# Reshaping a minibinder for a cupin protein

The starting design is a 68-residue minibinder that lays two helices and a pair of strands against the strands of its target, a cupin domain-containing protein from an unclassified Acaryochloris. All structures and binding effects here are computed, not measured.

Target sequence: MFNAPMLTLEKLADSQPLPLLNQRTWGAFSILDEGARYKIKRVEVKPGHSLGLHLHYHRSEHWIVVAGIAKVTCGDQEILLSANQSSYIPRYTMHCLENPGIVPLILIEVQNGEYLQEDDIVHYQK

Starting binder: MSDEEFEREVDIAIDHLARMLAAYLAGESYYPLPTGQRIELDDEDTKQYFRAFVRLLEIRERLRRAMQ

A model of the two together, with the target as the first chain:
């Protein structure tokens, strides 16, 4: 019975378009895989756009930059990341992902936590 | 987006996760990032990173077969 999940991943890998794109004003994301306590996303951010300041109570996020430039706010720090660099966002930590560049920012995001529903978010006015 | 480009994106993420998992298996309690941050390598979180790593390997395998 192990083959059924593999067939789903094969469709993702076999030159098919990415799974449903979740469009946002800042860009888009696709969920590459998810389980009870983890989620993998491919995130694309338009030039000059930002996801806004927010935090999550019950998850951490690992951001691995694969193309473009990321401006990461994490707590009191602001850090620029390029391809092959990464950042880590602990739970309860205010953060923001922004693309200050002129090309799309692409990263792989790995979420890890006990509660990964979309309602675990606190928005801050920026 | 081409399969070649997507495979490269996935490969970067695989390499990053592999380094963290190797540190965990070597008995490290944390994995430092060049930013000065560190990731705590507790058993439950590391299990989830391992699951993500395995799924990315499966995606890369499929992409490579599709490009042959």
């Amino acid at each position: 019975m192990f083959n059924a999940p593999m067939l789903t991943l094969e469709k993702l890998a076999d030159s098919q378009p990415l799974p449903l794109l979740n469009q946002r004003t800042w860009g888009a994301f696709s969920i590459l895989d998810e389980g009870a306590r983890y989620k993998i996303k491919r995130v694309e951010v338009k030039p000059g756009h930002s996801l806004g300041l927010h935090l999550h109570y019950h998850r951490s996020e690992h951001w691995i930059v694969v193309a473009g430039i990321a401006k990461v706010t994490c707590g009191d720090q602001e850090i620029l990341l390029s391809a092959n660099q990464s950042s880590y966002i602990p739970r309860y930590t205010m953060h923001c992902l922004e693309n200050p560049g002129i090309v799309p920012l692409i990263l792989i995001e790995v979420q890890n936590g006990e509660y990964l529903q979309e309602d675990d978010i606190v928005h801050y006015q920026k | 987006m081409s399969d070649e480009e997507f495979e490269r994106e996935v490969d970067i993420a695989i390499d990053h996760l592999a380094r963290m998992l190797a540190a965990y298996l070597a008995g490290e309690s944390y994995y430092p990032l060049p930013t000065g941050q560190r990731i705590e390598l507790d058993d439950e979180d590391t299990k989830q990173y391992f699951r993500a790593f395995v799924r990315l390997l499966e995606i890369r395998e499929r992409l490579r077969r599709a490009m042959q």

The binder's first helix crosses target Arg42, Val66 and Ile108, its strands meet target Ser87 and Tyr88, and its second helix covers target Arg37, Tyr38 and Ile40. Each variant builds on the running best, initially this design, and its changes carry forward only where stated.

## M1R, R8F, R55Y and R62Q

Binder Met1 touches target Leu18 and Arg42, and binder Arg55 salt-bridges target Asp33. The other two arginines lack steady contacts. How should these changes affect complex formation?

Result: It is predicted to be strongly disfavoured, with no reliable pose. No single change can be blamed.

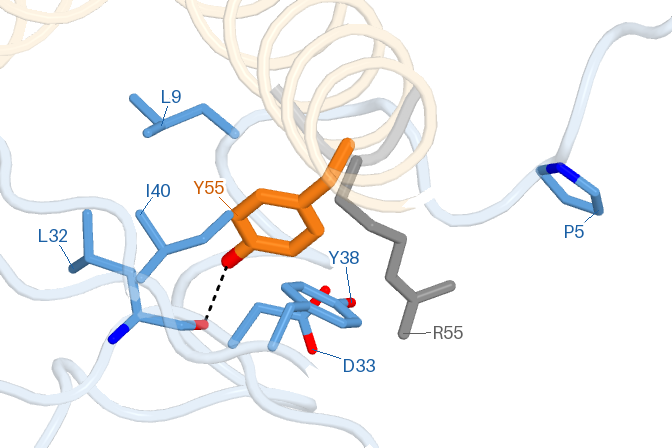
R55Y near target Asp33 and Tyr38, with the old side chain gray, the new one orange and target residues blue. The close-ups each come from a single predicted structure, whose polar contacts are dashed; a bond that most other predictions lack is treated as absent in the text.

## F6I, A52R and E58S

Binder Phe6 rests on target Leu18 and Arg42, and binder Ala52 on target Ile40 and Val110. Binder Glu58 has no regular partner. What happens to affinity?

Result: Predicted affinity falls sharply, and placement becomes uncertain. Arginine may be too large and charged for alanine's hydrophobic site.

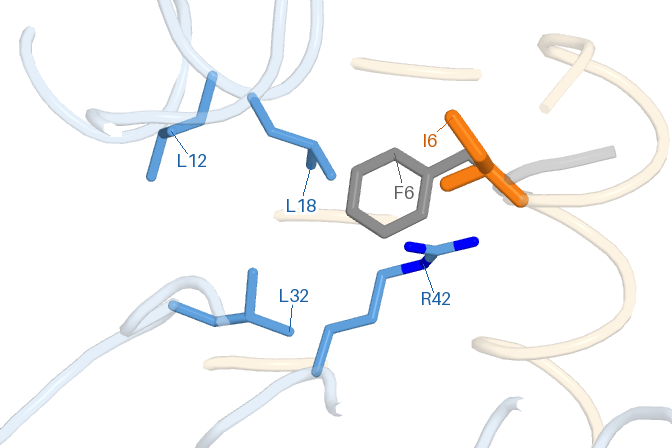
F6I near target Leu18 and Arg42, overlaid on the earlier pose.

## F6M and D45P

Binder Phe6 contacts target Leu18 and Arg42, while binder Asp45 grazes target Asn112. True or false: this variant binds less well?

Result: True, much less well in the prediction, without a dependable pose. Proline might disturb the second helix.

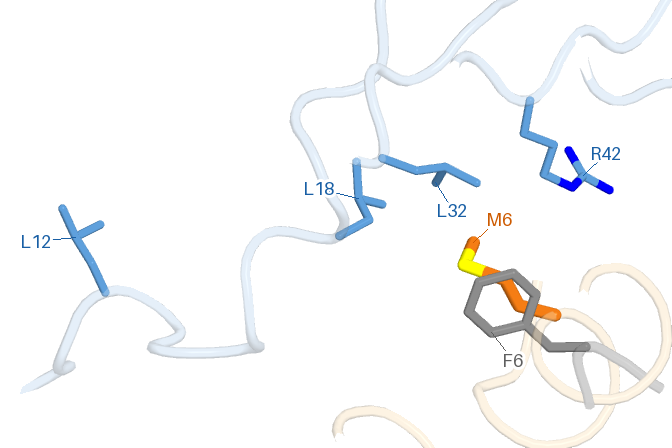
F6M near target Leu18 and Arg42.

## R51K and V54E

In the binder's second helix, Arg51 leans on target Tyr38 and Val54 makes no lasting target contact. Can you tell what these changes do to affinity?

Result: They raise predicted affinity greatly, and both carry forward. Binder Lys51 still meets target Tyr38 and binder Glu54 gains no partner, so contacts do not explain the gain.

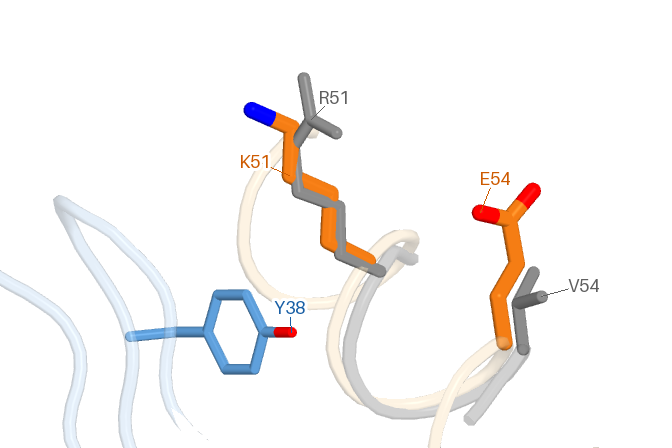
R51K and V54E with target Tyr38.

## E40P

Glu40, in the binder's second strand, has no steady hold on the target. What would you predict for complex formation with proline here?

Result: It is predicted to be favoured, and the change is kept. Binder Pro40 rests against target Tyr88, probably because its nonpolar ring suits an aromatic surface.

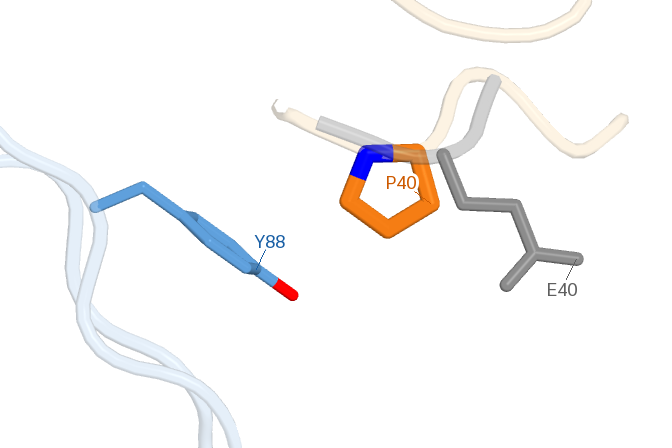
E40P beside target Tyr88.

## L33M, P40E and D45A

Binder Leu33, Pro40 and Asp45 touch target Ser87, Tyr88 and Asn112 respectively, the last with a backbone hydrogen bond. What do these changes do to affinity?

Result: Computed affinity drops steeply, leaving no clear pose. Undoing the helpful proline probably contributes.

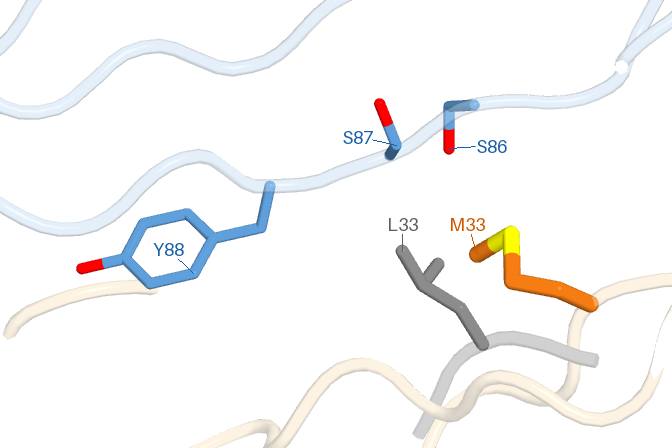
L33M near target Ser87 and Tyr88.

## E9I, T35V and Q48M

Binder Glu9 salt-bridges target Arg42, binder Thr35 meets target Gln77 and Ile79, and binder Gln48 touches target Arg37 and Asn112. True or false: this variant loses affinity?

Result: True, the predicted loss is large and the pose unresolved. All three side chains become nonpolar, and removing the charge facing target Arg42 may matter.

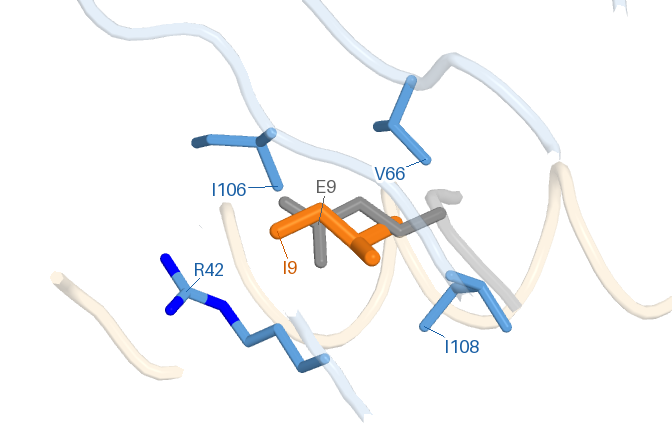
E9I near target Arg42 and Val66.

## Y49K and L56I

Binder Tyr49 skims target Ser60, His62, Tyr88 and Asn112, while binder Leu56 sits against target Ile40. Can you tell how affinity responds?

Result: It is predicted to fall greatly, with no convincing pose. Burying lysine's charge could be costly, as could placing beta-branched isoleucine in a helix.

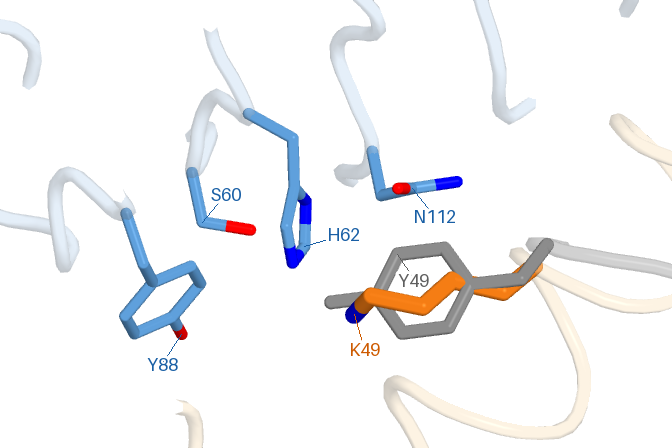
Y49K near target His62 and Asn112.

## R55K

Binder Arg55 salt-bridges target Asp33 and touches target Tyr38. How should lysine affect complex formation?

Result: It is predicted to make little difference, so the running best stands. Lysine touches target Asp33 and Ile40 without the salt bridge, suggesting that bridge is dispensable.

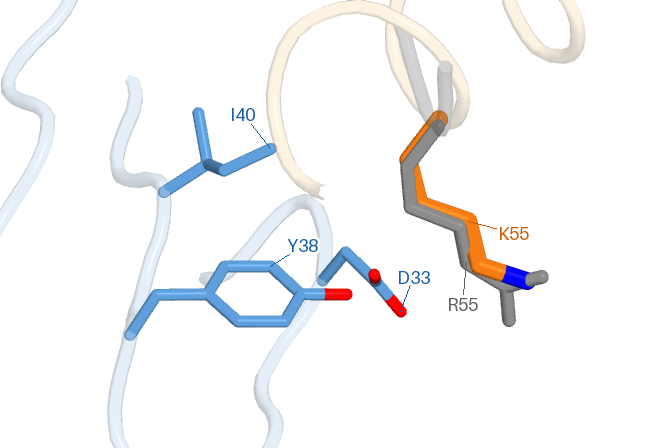
R55K near target Asp33, Tyr38 and Ile40.

## E9I and D45H

Binder Glu9 pairs with target Arg42 and touches target Val66. The backbone of binder Asp45 hydrogen-bonds to target Asn112. What happens to affinity?

Result: Modelled affinity is far lower. Isoleucine contacts target Arg42, Val66, Ile106 and Ile108, and histidine adds a hydrogen bond to target Asn112. However, target Arg42 loses its salt bridge and its contact with binder Phe6. Extra packing may not replace charge pairing, though neither change is tested alone.

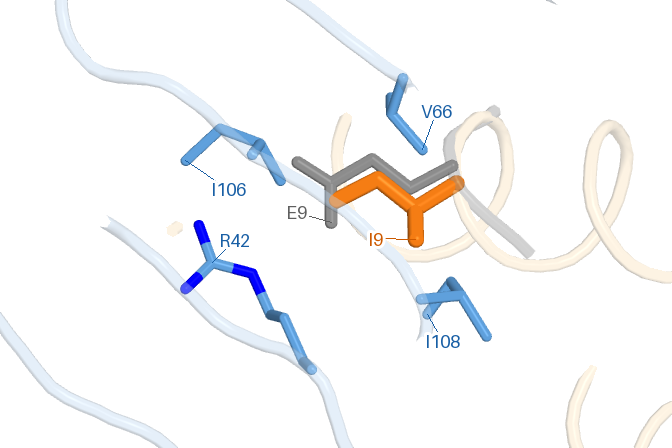
E9I among target Arg42, Val66, Ile106 and Ile108.

## M1P, P32A, E44Q and Q48D

Binder Met1 touches target Arg42, and binder Pro32 lacks a steady partner. Binder Glu44 salt-bridges target Arg37, which binder Gln48 also touches. True or false: binding weakens?

Result: False, it is predicted to strengthen, and all four changes carry forward. Binder Asp48 takes over the bridge to target Arg37 and hydrogen-bonds to target Asn112. Binder Gln44 stays against target Arg37, and binder Pro1 meets target Leu18 and Arg42. The negative charge may be better placed, but the credit cannot be separated.

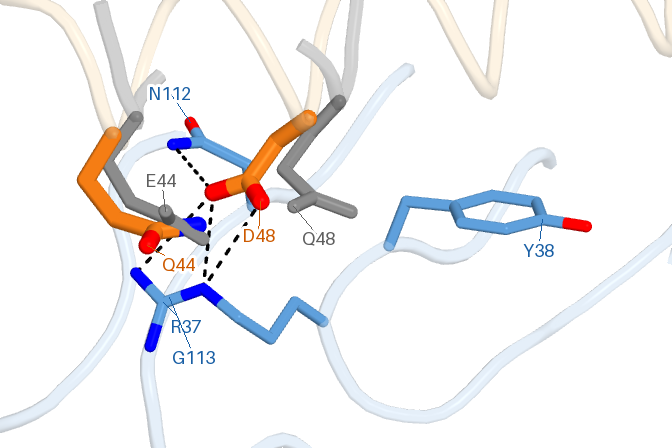
Q48D and E44Q near target Arg37 and Asn112.

## F6L, Y49V and R55K

Binder Phe6 touches target Pro17, Leu18, Leu32 and Arg42. Binder Tyr49 hydrogen-bonds to target His62, and binder Arg55 pairs with target Asp33. Can you tell what affinity does?

Result: Predicted affinity rises, making this the running best. Leucine meets target Leu32, valine target His62 and Asn112, and lysine target Asp33 and Tyr38. Binder His16 gains hydrogen bonds to target Asn84, perhaps because smaller side chains let the binder settle differently.

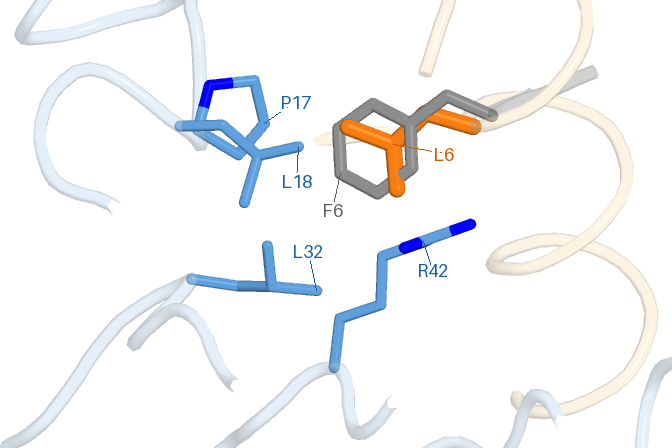
F6L near target Leu18, Leu32 and Arg42.

## L33P, D45E, K55R and R62E

Binder Leu33 touches target Ser87, binder Asp45 bonds with target Arg91 and Asn112, and binder Lys55 meets target Asp33 and Tyr38. Binder Arg62 has no consistent contact. What would you predict for complex formation?

Result: It is predicted to be disfavoured, although arginine restores the bridge to target Asp33. Glutamate keeps target Arg91 but loses Asn112, and proline only brushes target Ser86. Lacking a backbone amide hydrogen, proline may distort the binder's first strand.

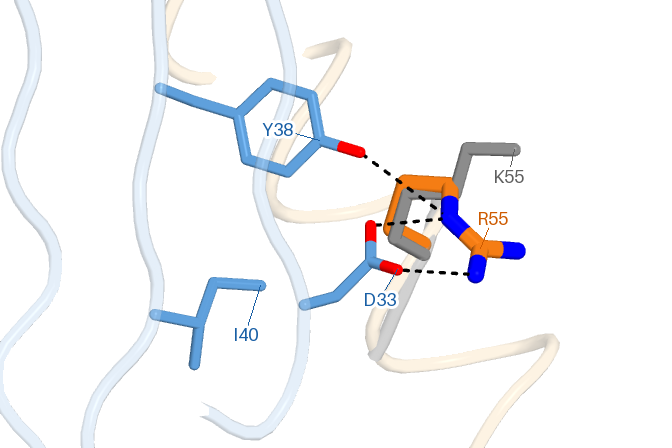
K55R near target Asp33 and Tyr38.

## D3P, E9R and L56I

Binder Asp3 lacks a stable contact, binder Glu9 pairs with target Arg42, and binder Leu56 rests on target Ile40. What do these changes do to affinity?

Result: They lower predicted affinity sharply, and no trustworthy pose emerges. The new arginine plausibly repels target Arg42.

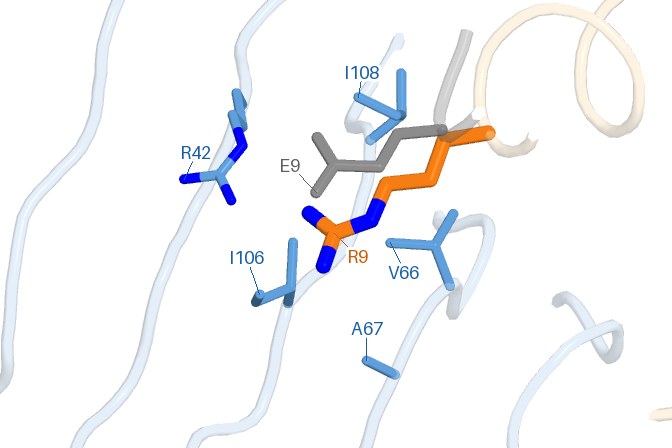
E9R near target Arg42 and Val66, overlaid on the earlier pose.

## P1W, A13F and Q44W

Binder Pro1, Ala13 and Gln44 touch target Arg42, Ile108 and Arg37 respectively. True or false: this variant binds less well than the running best?

Result: True, binding is expected to be far weaker, with placement uncertain. The bulky rings may crowd the interface.

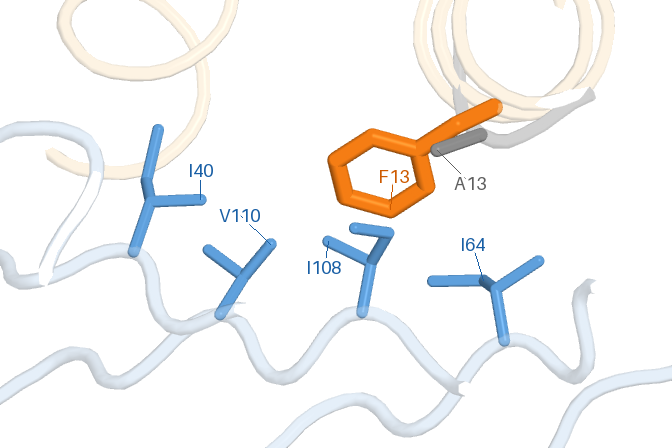
A13F near target Ile64, Ile108 and Val110.

## R38L

Arg38, in the binder's second strand, just reaches target Tyr88. Can you tell what leucine does to affinity?

Result: Predicted affinity is about unchanged, and arginine stays. Leucine makes similarly glancing contact, suggesting this side chain contributes little.

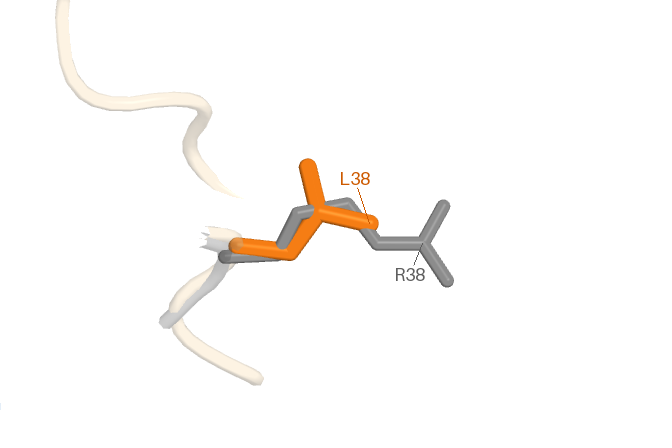
R38L, with no target residue close enough to draw.

## Q37E and L56E

Binder Gln37 touches target Ile79 and Ser87 and hydrogen-bonds to the backbone of target Tyr88. Binder Leu56 contacts target Ile40. How should complex formation respond?

Result: It is predicted to be strongly disfavoured, with no settled pose. Glutamate lacks glutamine's side-chain hydrogen-bond donor, and both new charges may sit poorly against hydrophobic residues.

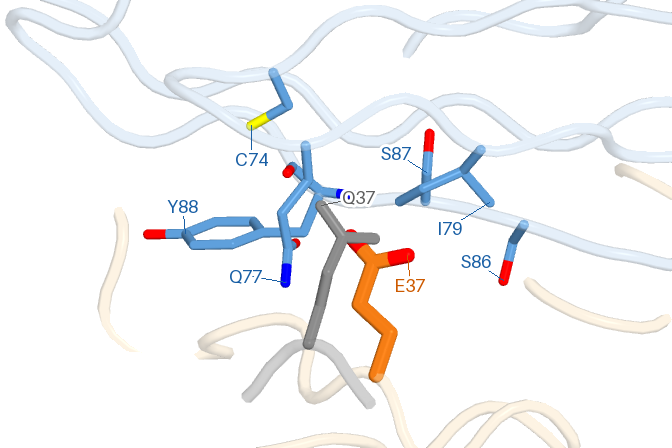
Q37E near target Ile79, Ser87 and Tyr88, overlaid on the earlier pose.

## What does this target want?

The overall best carries M1P, F6L, P32A, E40P, E44Q, Q48D, Y49V, R51K, V54E and R55K. Its interface is confidently modelled, and it is predicted to bind far better than the start.

Final binder: PSDEELEREVDIAIDHLARMLAAYLAGESYYALPTGQRIPLDDQDTKDVFKAFEKLLEIRERLRRAMQ

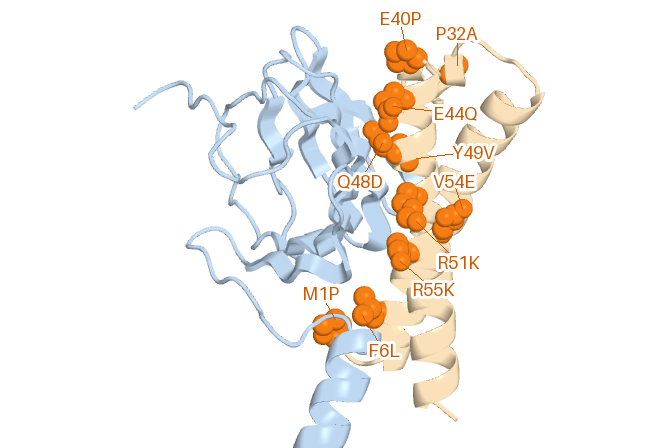
The final complex, with the target pale blue, the binder pale orange and side chains that differ from the start as orange spheres.

The predictions favour acidic binder residues facing the target's arginines: Glu9 for target Arg42, Asp45 for target Arg91 and Asp48 for target Arg37. Binder His16 and Gln37 supply hydrogen bonds along the target strand from Asn84 to Tyr88.

Elsewhere they favour compact nonpolar side chains: binder Ala13, Ala52 and Leu56 against target isoleucines, binder Leu6 on target Leu32, and binder Val49 by target His62. Binder Pro40, on target Tyr88, is the only gain traced to a single change. Binder position 55 accepts lysine or arginine, and position 38 arginine or leucine.

The predictions argue against removing or reversing the charge at binder position 9, enlarging the interface alanines, charging positions 37, 49 or 56, and putting proline at 33 or 45. These cautions are inferences, since each comes from variants with several changes.